Engineer: The target is a TlpA family protein disulfide reductase: MRRLPWTCLALCAATAIASAQPRPVSRPPAGRAWDFSLPTLDGGRFVRLASLEGPVLVNFWSRDCPPCVTELPRLQRFADAHPAWTVLLVSTDAPAAATEFARRHDVRLPVLRPGGNVVALMRAAGNRGGALPFTVATRQARICEGQLGALSGADLRRIADACARAPGKPGAVAP

The starting design is a 71-residue minibinder: QDYENYVFISKKDLKEEIKEEVGKELSEEEFKKFLEFLKKDSKKYIYEDGEYYMIKKFENLKYIYLKMEKQ

Structure prediction before any mutation:
Amino acid sequence: MRRLPWTCLALCAATAIASAQPRPVSRPPAGRAWDFSLPTLDGGRFVRLASLEGPVLVNFWSRDCPPCVTELPRLQRFADAHPAWTVLLVSTDAPAAATEFARRHDVRLPVLRPGGNVVALMRAAGNRGGALPFTVATRQARICEGQLGALSGADLRRIADACARAPGKPGAVAP
Amino acid sequence: QDYENYVFISKKDLKEEIKEEVGKELSEEEFKKFLEFLKKDSKKYIYEDGEYYMIKKFENLKYIYLKMEKQ
Repeated sequence: MRRLPWTCLALCAATAIASAQPRPVSRPPAGRAWDFSLPTLDGGRFVRLASLEGPVLVNFWSRDCPPCVTELPRLQRFADAHPAWTVLLVSTDAPAAATEFARRHDVRLPVLRPGGNVVALMRAAGNRGGALPFTVATRQARICEGQLGALSGADLRRIADACARAPGKPGAVAP
Repeated sequence: QDYENYVFISKKDLKEEIKEEVGKELSEEEFKKFLEFLKKDSKKYIYEDGEYYMIKKFENLKYIYLKMEKQ
């Protein structure tokens, strides 16, 4: 009677009451390893996230997504102001549609194809439902920060600060 | 435009998100009723042609479903 396995009962009660699949997180889980290899929009080469030096901002978008389209100029200005960063746009559109949109809207950031399962890629970074826009910031293929939903200037400053300090900094705290 | 508080999601993916939060698949009629409760709640959302939705991010879908069931 000393080792009643009543953790079962307590676990069941707590689990049932908590009923808690956590709500989708608003930010990707910092410290998580996250990598991909995706083709460029023309299909001519692959970009491997882990092969990129410096911090990377990966933005998932669709041409049919109004908040995605509205934030593109802010992402361009961020890239222009932060030359140490690589900013990658991962389209969720068919390549021909993404190509026409990028040309028409003078999108100058690198655009990647979604690959075989872009929702699974977003899910691995904490976006279970594949909702857009979705941004993941990494260094050395580890998540340092990001956001589900459109990025404000304050959000971009927060992301830049988080990725400047996360990997390899003495005293940096894992999330 | 107040896009900073919203996310864009397909009908298919929204149904999957609701299914995961609620623990059951909603019928088309239940889904329509659920959307009406989202609209009536003090939180805002926008419809786009029934195939895609803009919903307020961080919405507690389970809470909204339970409110719907109380009606």

How does it sit?

Analyst: It has no dependable placement on the target. All structures and binding outcomes here are computed, not measured.

Engineer: Is it true that Glu21Tyr would leave binding unaffected?

Analyst: No, predicted binding drops. This puts an aromatic ring in place of an acid in the binder's first helix. Neither version docks convincingly, so contacts can't explain the drop.

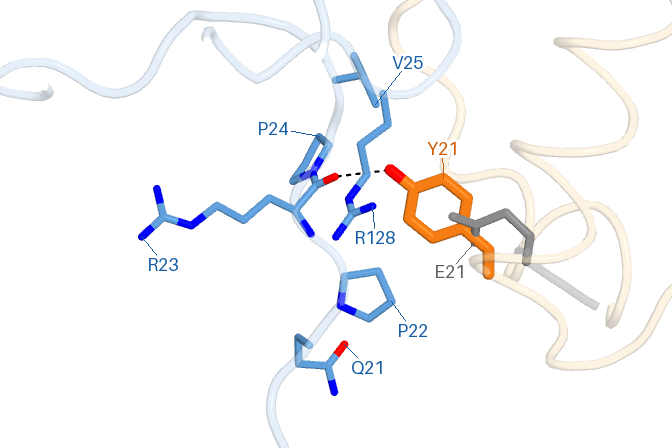
Glu21Tyr near target Arg23, Pro24 and Arg128, with the old side chain gray, the new one orange and target residues blue. Only one of the repeated predictions is pictured each time, with dashes for its possible hydrogen bonds; the description keeps to bonds found in a majority of the models.

Engineer: Does Phe8Tyr bind better or worse than the running best?

Analyst: Neither; the prediction is about the same. The first strand gains a hydroxyl, but the placement remains uncertain, and we keep the starting design.

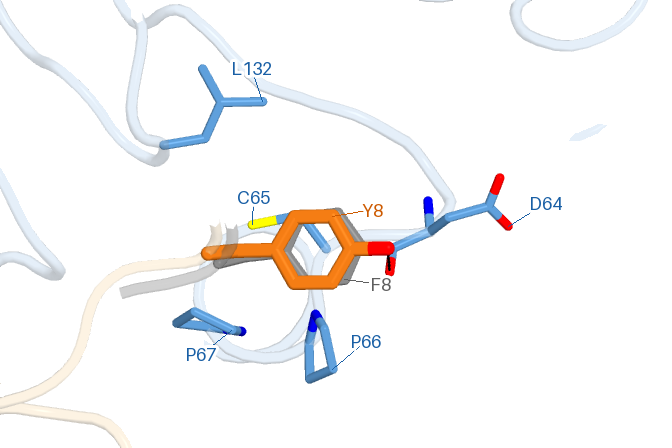
Phe8Tyr near target Asp64, Cys65, Pro66, Pro67 and Leu132.

Engineer: Say what Glu48Lys does to the interaction.

Analyst: It tightens the modelled interaction. The binder now has a credible placement, with its loop residue Lys48 forming a salt bridge to target Asp64, an acid that glutamate would presumably repel. This becomes the running best.

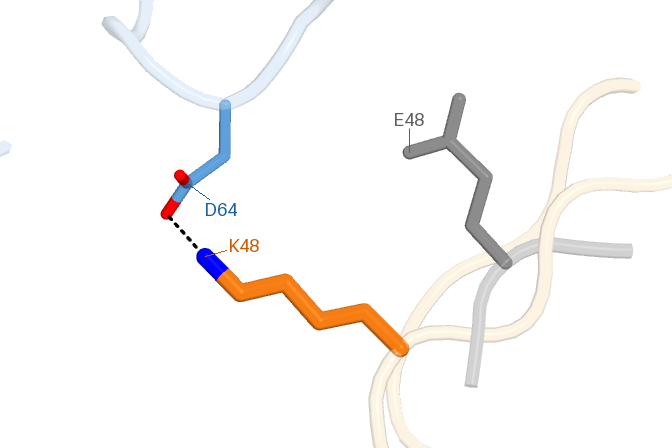
Glu48Lys near target Asp64, with the old binder laid onto the new pose.

Engineer: Does Val7Glu with Phe58Glu hold on more tightly?

Analyst: Seemingly not; its predicted grip loosens greatly. Val7, in the binder's first strand, lay against target Ala131 and Leu148, and loop residue Phe58 against target Pro24. With acids facing those nonpolar partners, the placement becomes uncertain. Either replacement could be responsible.

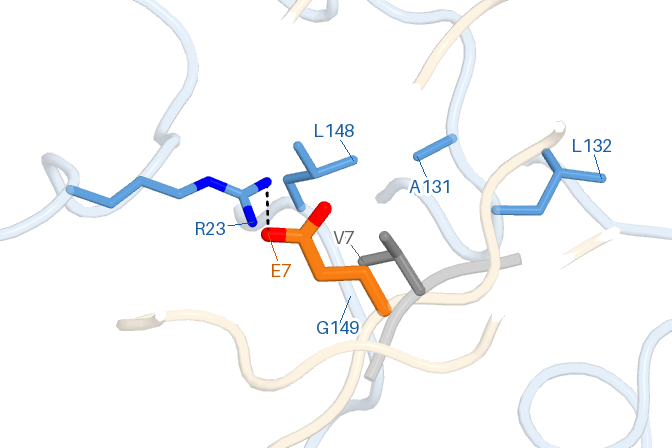
Val7Glu near target Ala131, Leu132 and Leu148.

Engineer: Thinking about Asp13Asn with Phe58Asn. Worth it?

Analyst: Probably, yes; a gain in binding is predicted. In the first helix, Asn13 keeps the aspartate's contact with target Gly129, without its charge. Asn58 gives up target Pro24 and only grazes Val25. Binder Ile9 now meets target Gly129 and binder Tyr47 meets Asp64, while the Lys48 salt bridge disappears. Neither replacement can take sole credit, and both carry forward.

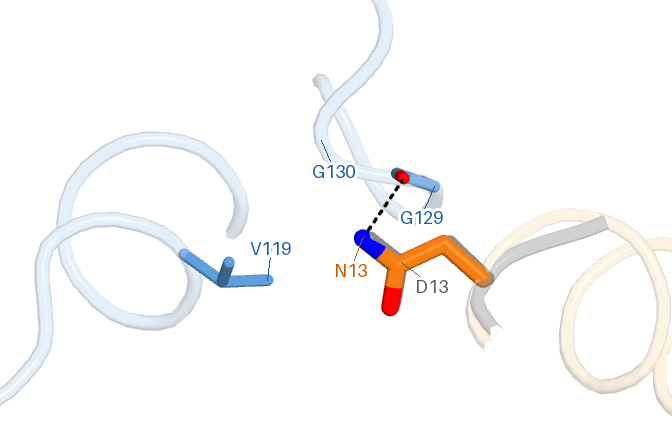
Asp13Asn near target Val119, Gly129 and Gly130.

Engineer: Is it true that Leu61Phe would make no difference?

Analyst: No, predicted binding drops sharply. Neither residue keeps contact with the target from this spot in the third helix. Binder Lys48 ends up near the like-charged target Arg63, so the larger ring may disturb the binder indirectly.

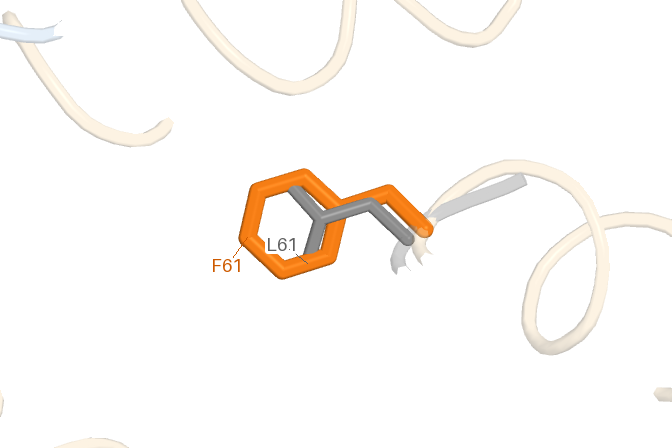
Leu61Phe, with the old binder laid onto the new pose and no target residue close enough to draw.

Engineer: Would Met54Tyr bind better or worse than the running best?

Analyst: Much worse, by the prediction. From the binder's third strand, Met54 rests on target Pro66 and Pro67; with tyrosine, there is no reliable docking. A flexible chain may fit those prolines where a broad, rigid ring cannot.

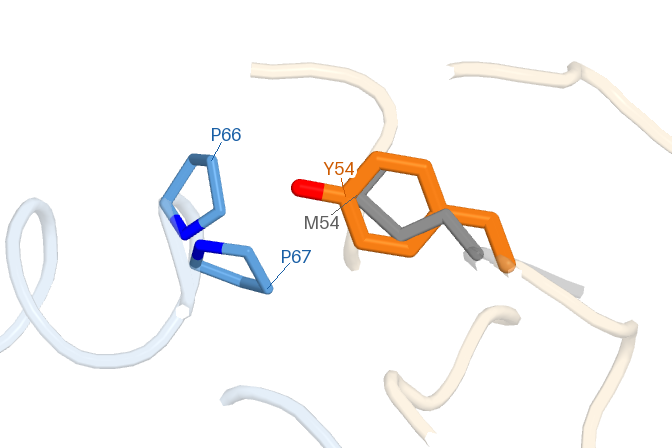
Met54Tyr near target Pro66 and Pro67.

Engineer: Say what Phe8Tyr does on the present running best.

Analyst: It loosens the computed interaction. Binder Phe8 nestles against target Asp64, Cys65, Pro66 and Leu132, with a backbone-to-backbone hydrogen bond to Leu132. Tyrosine keeps all that and adds a hydrogen bond to the Asp64 backbone, but binder Tyr47 loses its packing against Asp64. Accommodating the hydroxyl may cost more than its bond returns.

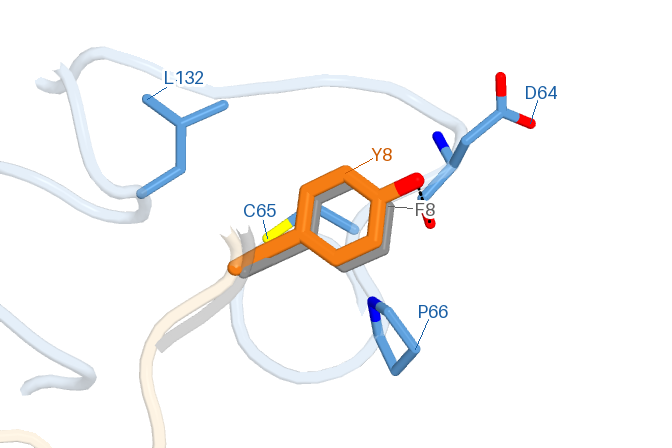
Phe8Tyr near target Asp64, Cys65, Pro66 and Leu132.

Engineer: Does Lys57Glu hold on more tightly?

Analyst: Seemingly not; the modelled grip is far looser. Binder Lys57, in a loop, only brushes target Val25, Gln147, Leu148 and Gly149, yet reversing its charge leaves the placement unresolved. Such light contacts don't readily explain so large a loss.

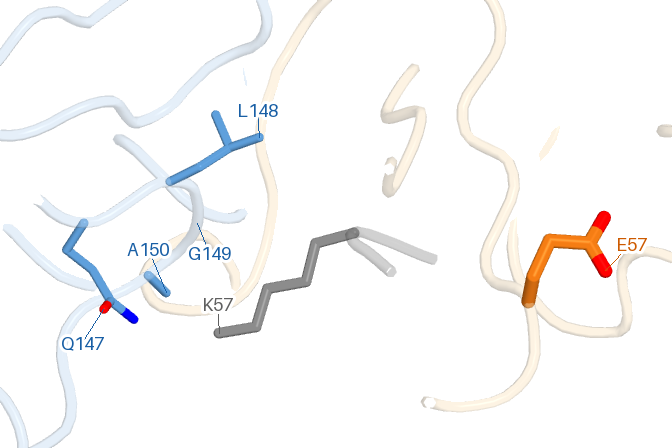
Lys57Glu near target Gln147, Leu148, Gly149 and Ala150, with the variant laid onto the earlier pose.

Engineer: What about Asn13Tyr? Worth it?

Analyst: Probably not; binding is predicted to fall steeply. The ring keeps target Gly129 and reaches Val119, but binder Phe8 loses its packing against target Leu132. Bulk here may push the neighboring strand out of position.

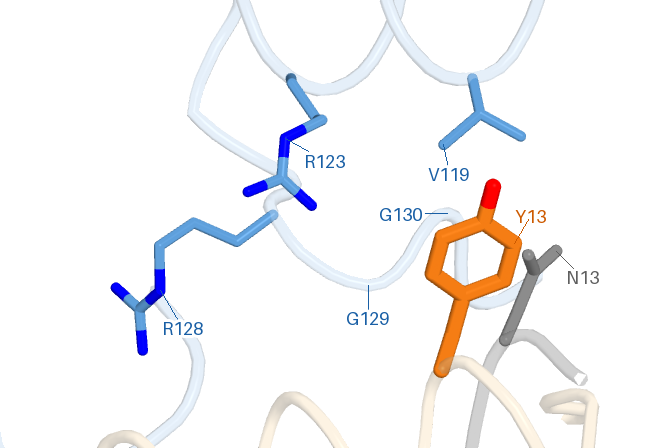
Asn13Tyr near target Val119, Arg128, Gly129 and Gly130.

Engineer: Is it true that Phe8Tyr with Tyr45Ser would leave binding unaffected?

Analyst: No, it is expected to drop. Tyr8 again bonds to the target's Asp64 backbone, and binder Tyr47 again slips off that residue. In the second strand, serine loses the contact Tyr45 made with target Pro66. Phe8Tyr alone was already unfavorable, so this step says little about serine's share.

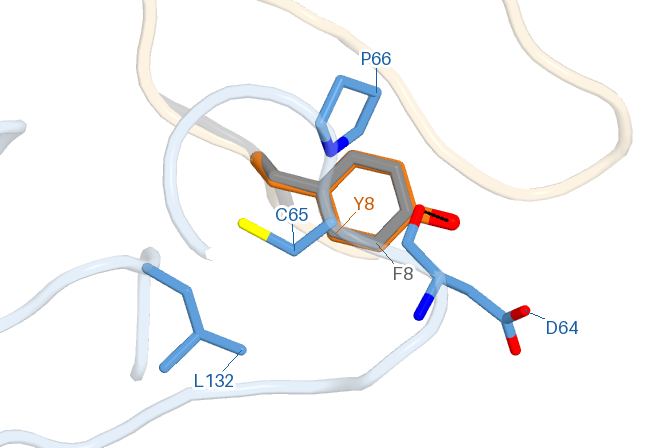
Phe8Tyr near target Asp64, Cys65, Pro66 and Leu132.

Engineer: I'm deciding whether to order Asn13Leu. Better or worse than the running best?

Analyst: Worse; predicted binding drops a long way. Leucine adds target Val119 and Gly130 to the Gly129 contact, while binder Tyr47 loses its packing against target Asp64. As with tyrosine, a local gain comes with a loss elsewhere, suggesting a poor fit.

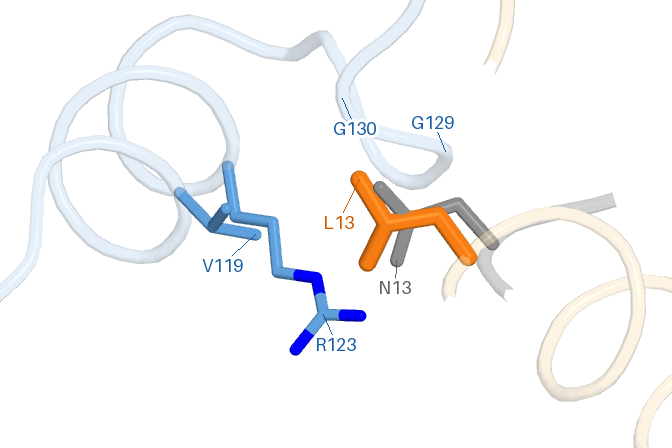
Asn13Leu near target Val119, Arg123, Gly129 and Gly130.

Engineer: Say what Glu17Leu does to the interaction.

Analyst: It tightens the predicted interaction greatly. Glu17, in the binder's first helix, had a salt bridge to target Arg128 and a hydrogen bond to the Gly129 backbone. Leucine gives up both and lies against those same residues, while binder Tyr3 leaves target Thr70. Arginine's hydrocarbon stem and the adjacent glycine may reward nonpolar cover more than polar bonds that compete with water. This is the new running best.

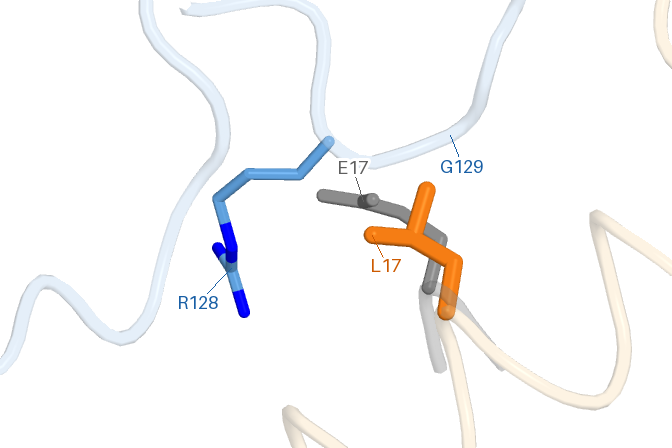
Glu17Leu near target Arg128 and Gly129.

Engineer: Does Tyr52Phe with Glu59Val hold on more tightly?

Analyst: Seemingly not; its computed grip stays similar. Unlike the tyrosine, Phe52 in the third strand settles against target Ser62, Asp64 and Leu132. Loop position 59 has no lasting contact either way. The binder shifts: its Asp49 pairs with target Arg63, its Phe8 trades packing against Asp64 and Leu132 for Pro67, and its Tyr47 loses a hydrogen bond to the Asp64 backbone. Gains and losses appear to cancel, so the running best stays.

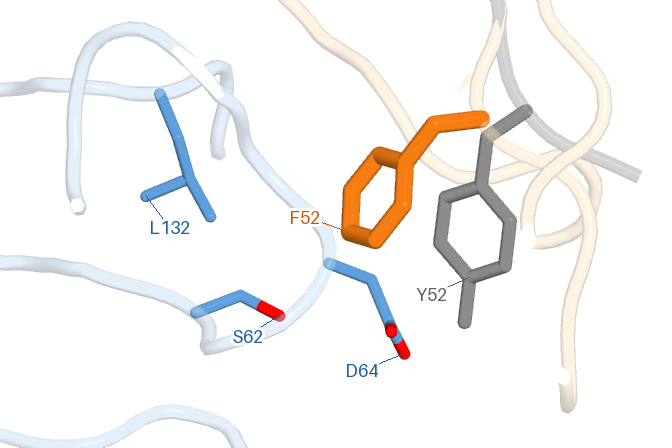
Tyr52Phe near target Ser62, Asp64 and Leu132.

Engineer: Thinking about Phe8Tyr with Glu21Leu. Worth it?

Analyst: Probably not; a large fall in binding is predicted. Leu21 merely skims target Arg128, where glutamate made a salt bridge. Tyr8 keeps its backbone bond to target Leu132, but its packing moves from Asp64 and Leu132 to Pro67. Binder Tyr52 reaches target Asp64, while binder Tyr47 loses its bond there and Met54 leaves target Pro67. Both replacements could contribute.

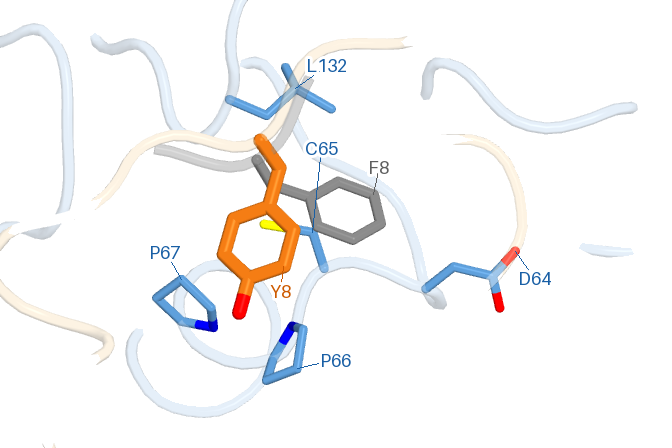
Phe8Tyr near target Asp64, Cys65, Pro66, Pro67 and Leu132.

Engineer: Is it true that Asn13Arg would leave binding unaffected?

Analyst: No, modelled binding drops. Asparagine now lightly touches target Val119, Gly129 and Gly130. Arginine leans on Val119, the binder shifts, and its Tyr3 regains target Thr70. Together with tyrosine and leucine, this suggests limited room at position 13.

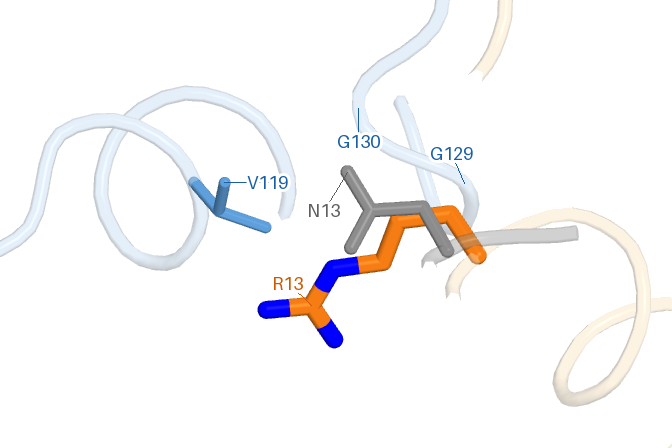
Asn13Arg near target Val119, Gly129 and Gly130.

Engineer: Which design comes out best overall?

Analyst: The one carrying Asp13Asn, Glu17Leu, Glu48Lys and Phe58Asn: QDYENYVFISKKNLKELIKEEVGKELSEEEFKKFLEFLKKDSKKYIYKDGEYYMIKKNENLKYIYLKMEKQ

It is predicted to bind far better than the start, with a well-defined interface.

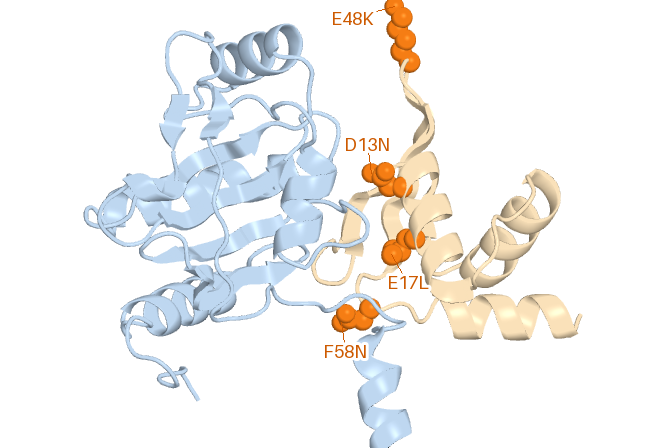
The final complex, with the target pale blue, the binder pale orange and side chains that differ from the start as orange spheres.

Engineer: What does this target want from a binder?

Analyst: The predictions favor a nonpolar first strand: binder Val7 against target Ala131 and Leu148, Ile9 against Gly129 and Ala131, and Phe8 against the Asp64 to Pro66 stretch, its backbone bonded to Leu132. Binder Tyr3, Tyr45 and flexible Met54 cover the target's Pro66 and Pro67, while Tyr47 bonds to the Asp64 backbone.

On the first helix, they favor small, polar Asn13 and nonpolar Leu17, with binder Glu20 pairing with target Arg123 and Arg128, and Glu21 with Arg128. In the loops, they favor lysine at 57, which ends up bonded to the target's Leu148 backbone, and at 48, although that salt bridge does not persist. Binder Asp49 remains near the like-charged target Asp64, a possible weak spot.

They disfavor bulk at binder position 13, tyrosine at 8 or 54, phenylalanine at 61, glutamate at 57, and acids at 7 and 58 together.